# Side-chain swaps in a minibinder against the phosphatase PhoE

Target, broad specificity phosphatase PhoE from Rhodobacterales: MPAKRIHFIRHAQSQHNARAALVADETPVRLDPTMRDAALTDLGHAQARAIAPGLRKLTGVEVVVVTPLTRAIQTMRHAFADHPAPRIVLDLHREHQWSFCDIGQPPATLAQAFPELSFGHLPDPWWHVDATEPGPFAIETHAMLDARIEAFRDWLADRPEREIAVVGHGTFLNRLTGHWFDNTSRHVVEM

Starting binder, 63 residues: MFPFLNEDSSEEDFRRALRMLRESGTRAEARRAHRVFQRAAEKRGSERIRELAFELFRHFNGH

Predicted complex (target, then binder):
Amino acid sequence: MPAKRIHFIRHAQSQHNARAALVADETPVRLDPTMRDAALTDLGHAQARAIAPGLRKLTGVEVVVVTPLTRAIQTMRHAFADHPAPRIVLDLHREHQWSFCDIGQPPATLAQAFPELSFGHLPDPWWHVDATEPGPFAIETHAMLDARIEAFRDWLADRPEREIAVVGHGTFLNRLTGHWFDNTSRHVVEM
Amino acid sequence: MFPFLNEDSSEEDFRRALRMLRESGTRAEARRAHRVFQRAAEKRGSERIRELAFELFRHFNGH
């Protein structure tokens, strides 16, 4: 079976990233409900715009796949602003659910914020929910994360496109590839 | 800094290095150490070292 070329891109700096960088213990930031679905910082917006010229040159990319988390969508919106490939919103490669910022918004809310994208195919909610868990949000085990990674690999393999750009998240992409992603860094994998 | 840490170090040495980095390491030190964790995990097929590499990344560079 022919390999696909996948460009993995981590989202730009989010409000969570900026606050977590200022402290030795990120637990208060992780548990802060104001960080739910945290957006890009001003620096994050600038970072995402800065990679757009390089990404415009990827003329072989046939589709851009983004998670429904706001920081990923905002990154893609800047980074691929001048790229003609269609966009697909996919929940499979969302961040490892570990912090409030990894909890998303309902599809209808996202459709209001990002009317250029389609969210109607997403479950409501599309993030991990466990009513039996006592904390303020459910946490994914590493086994759950690995299962989602395998589902995401299968999803990519079933696509007709040979070259795909994927906008995603640090811990998910690190687990998938073993690569250390900085905000907006790109790593190419033949899969 | 862990100059003694290499691809053949014991899993307990990797666990100790992770603990020390979490307590007092910088992001730059963690990035350099992560390469060693990841290469060891891949070379040896070690799920335990792979878990440590993931935790190291998440602590210093997650989300």

The binder met the target with its second and third helices and its C-terminal tail. The helices lay over target residues G170 to D182, with target H142, L145 and D146 alongside, while the tail reached a polar pocket around target R10, H11, E95 and D102. All structures and outcomes here were computed, and none was measured.

## A30L, H34L and R50A

The predicted affinity with these swaps trailed far behind that of the starting binder. On helix 2, A30 had grazed target W180, and H34 had leaned on it while hydrogen-bonding to target N174. R50, on helix 3, had paired with target D146. The mutant could not be placed reliably, leaving the cause unclear.

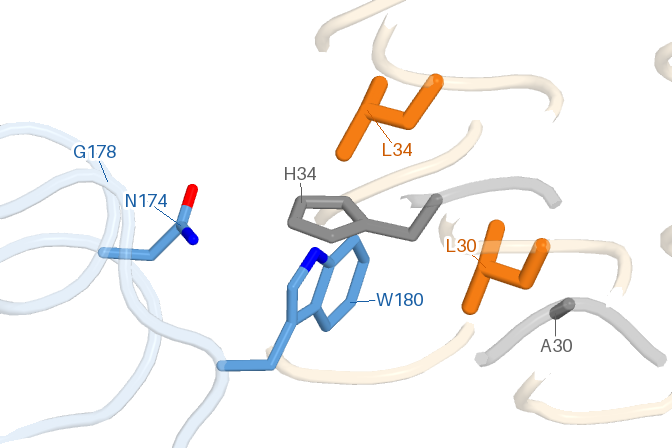
H34L and A30L near target N174, G178 and W180, with old side chains gray, new ones orange and target residues blue. Here and below, any dashes link polar atoms that lie close in one sampled model; the text follows the consensus of the predictions, so the two can differ.

## H59Y and N61W

Predicted binding after these helix 3 swaps was sharply reduced. Position 59 made no lasting contact either way. Tryptophan at 61 reached target D182 and N183 but gave up asparagine's side-chain hydrogen bond to target R10, and binder R27 lost its salt bridge to D182. The large ring may have crowded this corner.

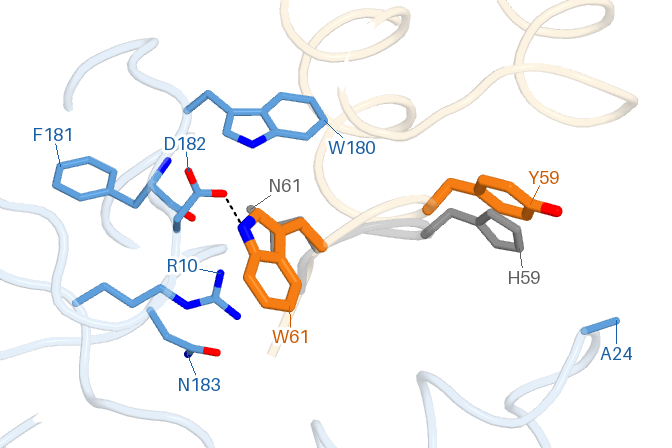
N61W and H59Y near target R10, W180, F181 and D182.

## R31K, H59K and N61G

The modeled complex suggested that these swaps tightened binding, and this mutant became the running best. K31 preserved arginine's contact with target W180 and salt bridge to target D182, while K59 added a hydrogen bond to the backbone of target A24. G61 kept only the backbone bond to target R10. Glycine may have let the helix end settle more easily, though no swap was tested alone.

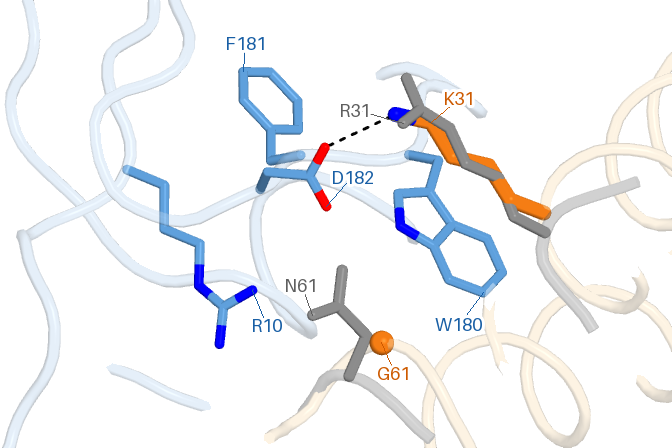
N61G and R31K near target R10, W180 and D182.

## R27F and F54Y

In this mutant, predicted binding was about as strong as in the running best, which stayed. F27 still touched target W180, shedding both the salt bridge to target D182 and a likely repulsion from target R10. Y54 kept phenylalanine's seat against target H142, L145, T171 and R175 and added a hydrogen bond to target H96.

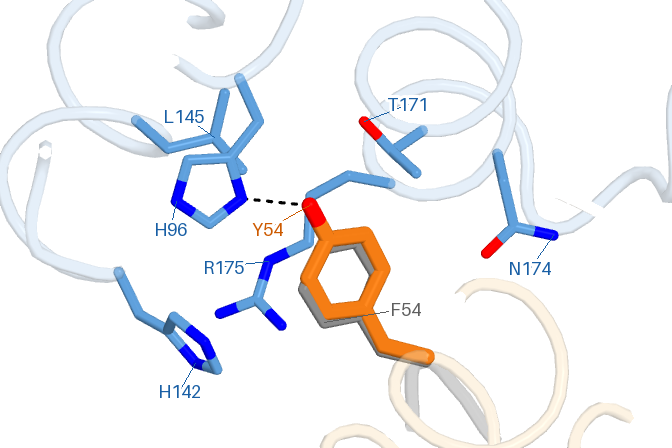
F54Y among target H96, H142, L145, T171 and R175.

## H34K and F57V

I'd call this pair a heavy loser for predicted binding. K34 traded histidine's hydrogen bond to target N174 for one to the backbone of target G178. On helix 3, V57 still touched target N174 and W180 but fell short of G170 and T171. Losing both rings probably left this surface poorly covered.

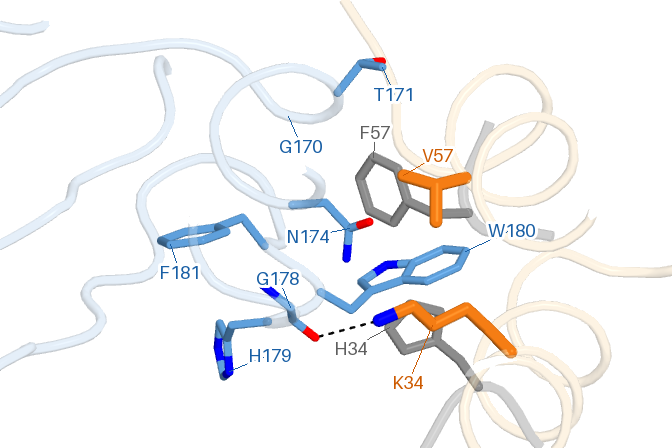
F57V and H34K near target G170, T171, N174, G178 and W180.

## H34R, E47D and F60E

For this binder, these swaps were predicted to hinder binding severely. H34 and F60 had both rested against target W180, and E47 had paired with target R175. No dependable arrangement emerged for the mutant, though putting charges beside a tryptophan in place of rings was a plausible cost.

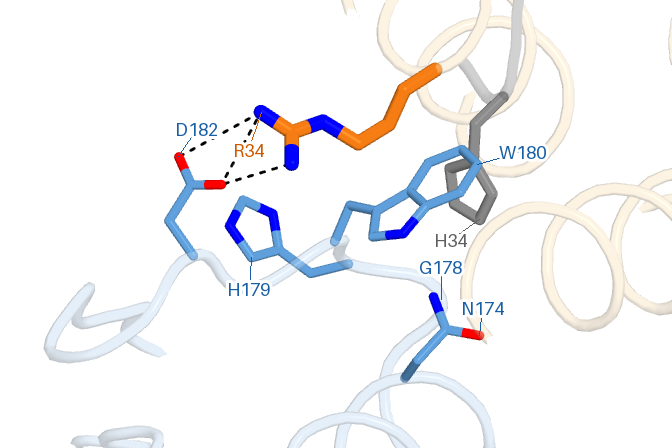
H34R near target N174, G178 and W180.

## Q38N, G61N and H63R

The computed affinity with these swaps fell below that of the running best. N38 still touched target G178, and N61 kept glycine's backbone bond to target R10 without recovering its original side-chain contacts. At the tail, H63 had lain against target A20 and A21, whereas R63 only brushed target E26. Binder E47 also lost its salt bridge to target R175.

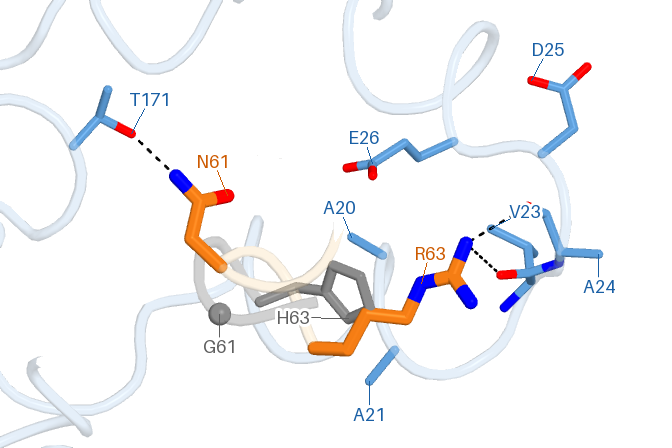
H63R and G61N near target A20, A21 and E26.

## F54H and H63R

Predicted binding after these swaps was essentially unchanged, and neither was kept. H54 lost phenylalanine's contacts with target H142 and L145 but hydrogen-bonded to target N174. This time R63 entered the polar pocket and formed a salt bridge with target D102. That may have offset losses along helix 3, where E47 and R50 gave up their salt bridges.

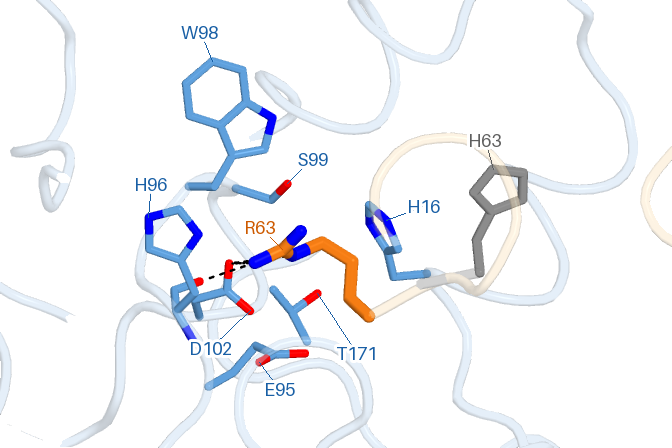
H63R near target H16, E95, W98 and D102, with the old binder laid onto the new pose.

## R50W and F57Y

The modeled complex suggested little change in binding, so the running best stood. W50 exchanged arginine's salt bridge to target D146 for contact with target G178. Y57 covered the same surface as phenylalanine, and its hydroxyl could account for a new hydrogen bond to the backbone of target F181.

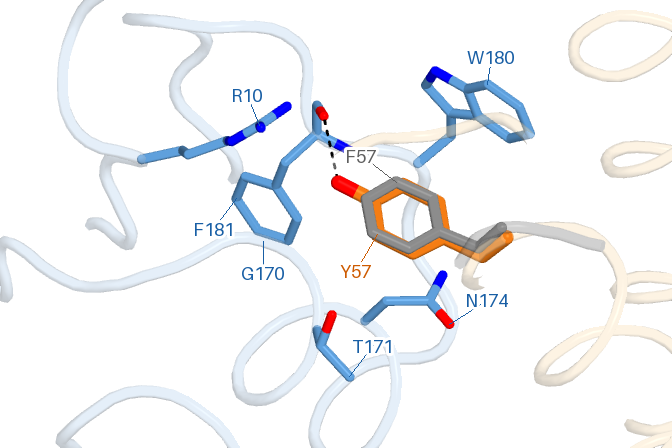
F57Y near target G170, T171, N174, W180 and F181.

## H34N, R50K and F57V

In this mutant, computed binding was weaker than in the running best. N34 touched target W180 but missed N174, K50 lost the pairing with target D146, and V57 again failed to reach target G170 and T171. As before, the missing rings were a likely cause.

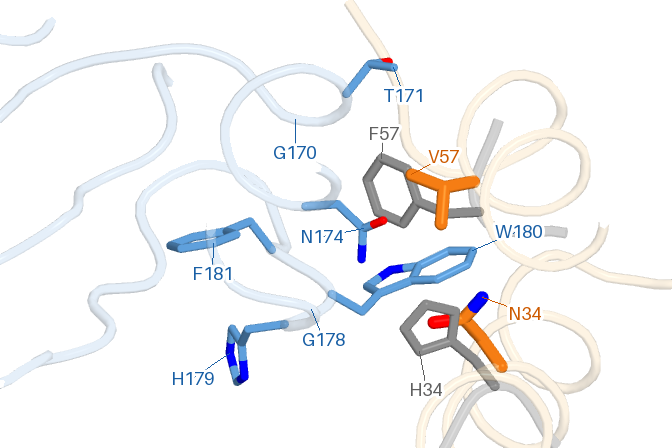
F57V and H34N near target G170, T171, N174 and W180.

## F57Y and R58V

I'd call this pair a winner for predicted binding, and it joined R31K, H59K and N61G in the running best. Y57 again bonded to the backbone of target F181. R58 had lain against target W98 and T171, while V58 only grazed T171. Binder H63 gained contacts with target H11, E95 and D102, perhaps because the smaller valine left the tail more room. The gain came despite E47 and R50 losing their salt bridges, and belonged to the pair, since F57Y had been neutral alongside R50W.

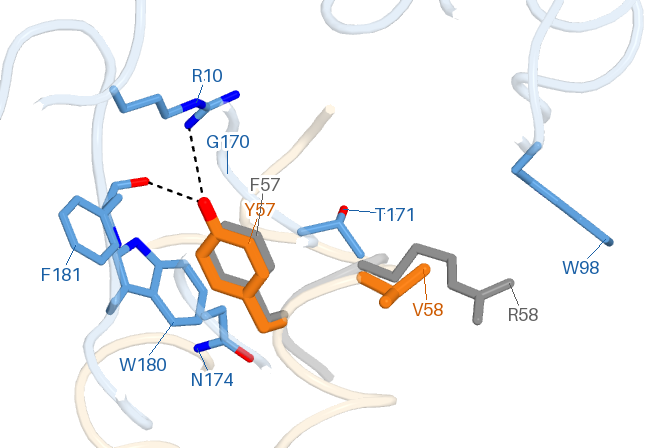
F57Y and R58V near target W98, T171, W180 and F181.

## E51R and K59V

For this binder, these swaps were predicted to be roughly binding-neutral, and were not kept. Reversing the charge at 51 switched its partner from target R175 to target D146. With opposite charges side by side, this patch apparently suited either sign. V59 lost only lysine's faint contacts with target A24 and E26.

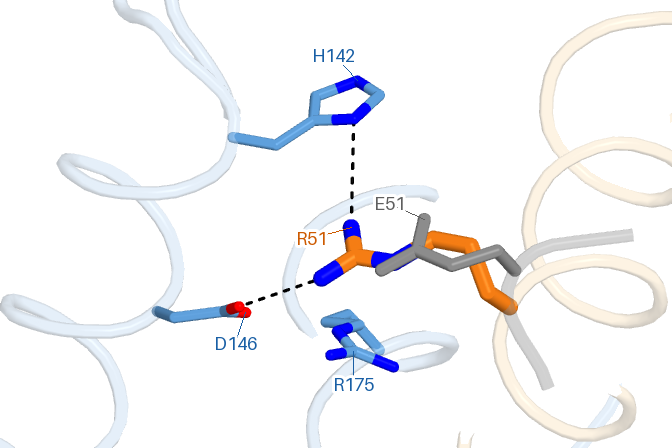
E51R near target H142, D146 and R175.

## R27S and H34R

The predicted affinity with these swaps was far below that of the running best. S27 lost arginine's contacts with target W180 and D182, and R34 touched W180 without bonding to target N174. Since F27 had been tolerated without the salt bridge, lost bulk at 27 or the lost ring at 34 seemed likelier explanations.

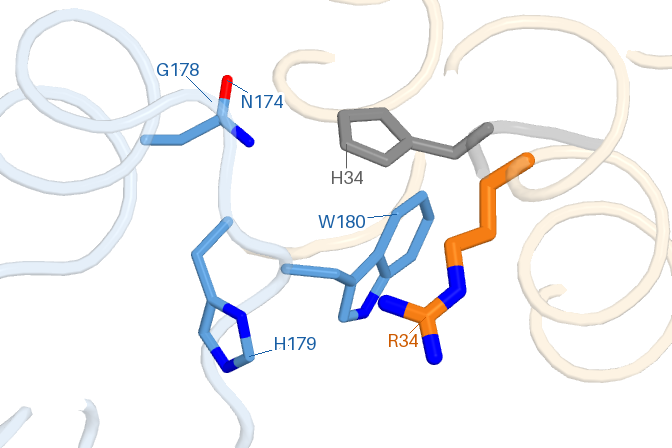
H34R near target N174, H179 and W180.

## A30V and F60W

Predicted binding after these swaps was reduced. Both larger side chains still touched target W180, but binder R27 no longer did. Crowding was possible, although the contacts gave no clear explanation.

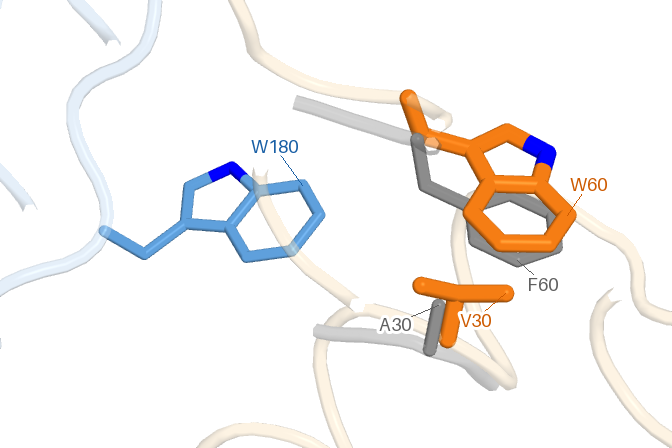
F60W and A30V around target W180.

## E12A, H34N and R50K

The modeled complex suggested that these swaps loosened binding. Position 12, on helix 1, stayed off the interface, and K50, like arginine, sat near the positive charge of target R175. N34 again lacked histidine's ring and its bond to target N174, making it the likeliest culprit.

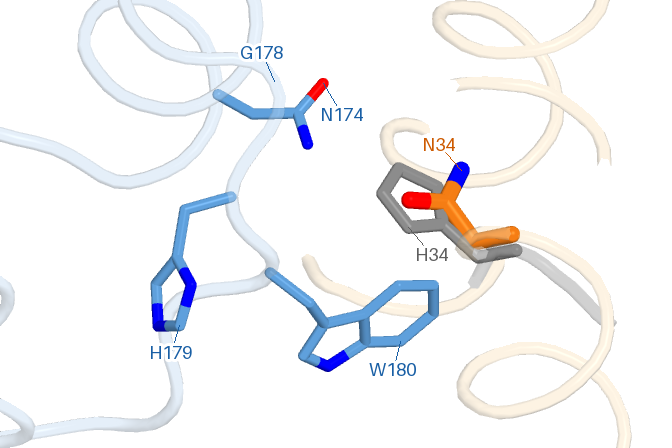
H34N near target N174, G178 and W180.

## H34F and R50Y

In this mutant, predicted binding roughly matched the running best, which stayed. F34 lost the bond to target N174 but lay against target G178 and W180. Y50 removed a positive charge beside target R175 and hydrogen-bonded to its backbone. This suggested that a ring at 34 mattered more than the hydrogen bond, though Y50 may have compensated.

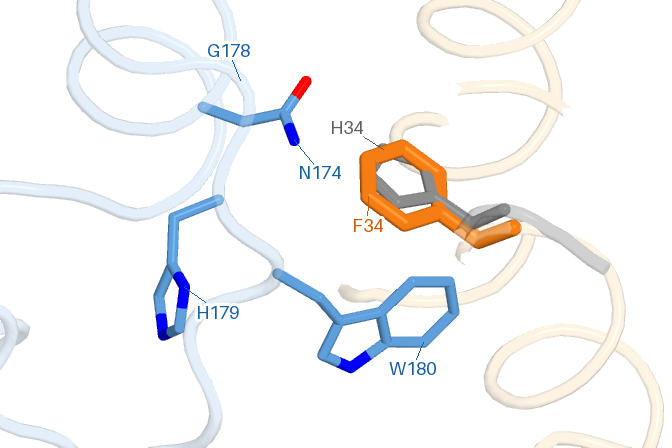
H34F near target N174, G178 and W180.

## Y57G and H63K

I'd call this pair a loser for predicted binding. G57 only skimmed target N174 and W180, losing tyrosine's contacts with target G170, T171 and F181. K63 kept histidine's backbone bonds in the pocket and made a salt bridge to target D102, so the emptied space at 57 was the more probable cost.

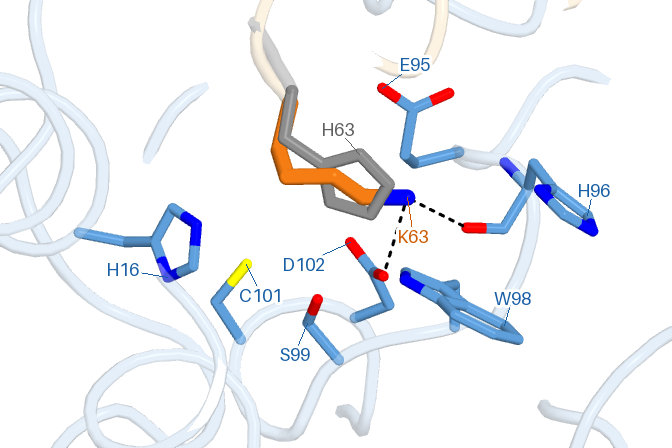
H63K near target H16, E95, C101 and D102.

## The final design and what the target wants

The best design carried R31K, F57Y, R58V, H59K and N61G. It was predicted to bind better than the start, with a confidently modeled interface.

Final binder: MFPFLNEDSSEEDFRRALRMLRESGTRAEAKRAHRVFQRAAEKRGSERIRELAFELYVKFGGH

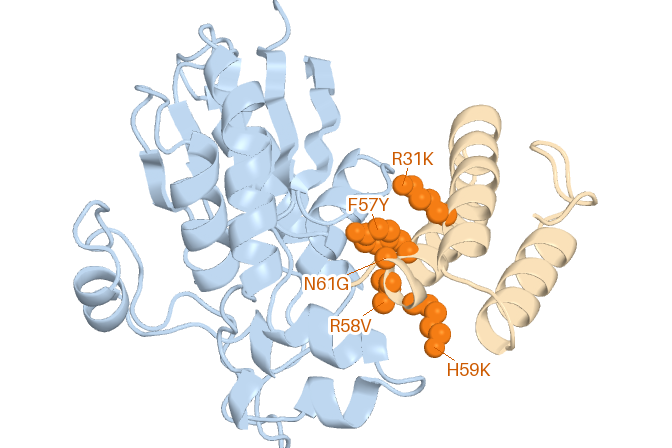
The final complex, with the target pale blue, the binder pale orange and side chains that differ from the start as orange spheres.

The predictions favored close packing around target W180 and the neighboring G170, T171 and N174. On the binder, that meant an aromatic ring at 34 (histidine or phenylalanine) and at 57 (tyrosine or phenylalanine), supported by a large side chain at 27, a small A30, a positive residue at 31 facing target D182, and F60. Position 54 accepted each ring tried against target T171 and R175.

Near the tail, the favored design had small residues at 58 and 61, with H63 hydrogen-bonding in the polar pocket. Positive replacements at 63 brought no net gain in the combinations tried, and individual salt bridges from 47, 50 and 51 appeared dispensable.

The predictions argued against non-aromatic residues at 34, valine or glycine at 57, and added bulk at 30, 60 or 61. Because swaps always came in groups, each of these preferences remained an inference.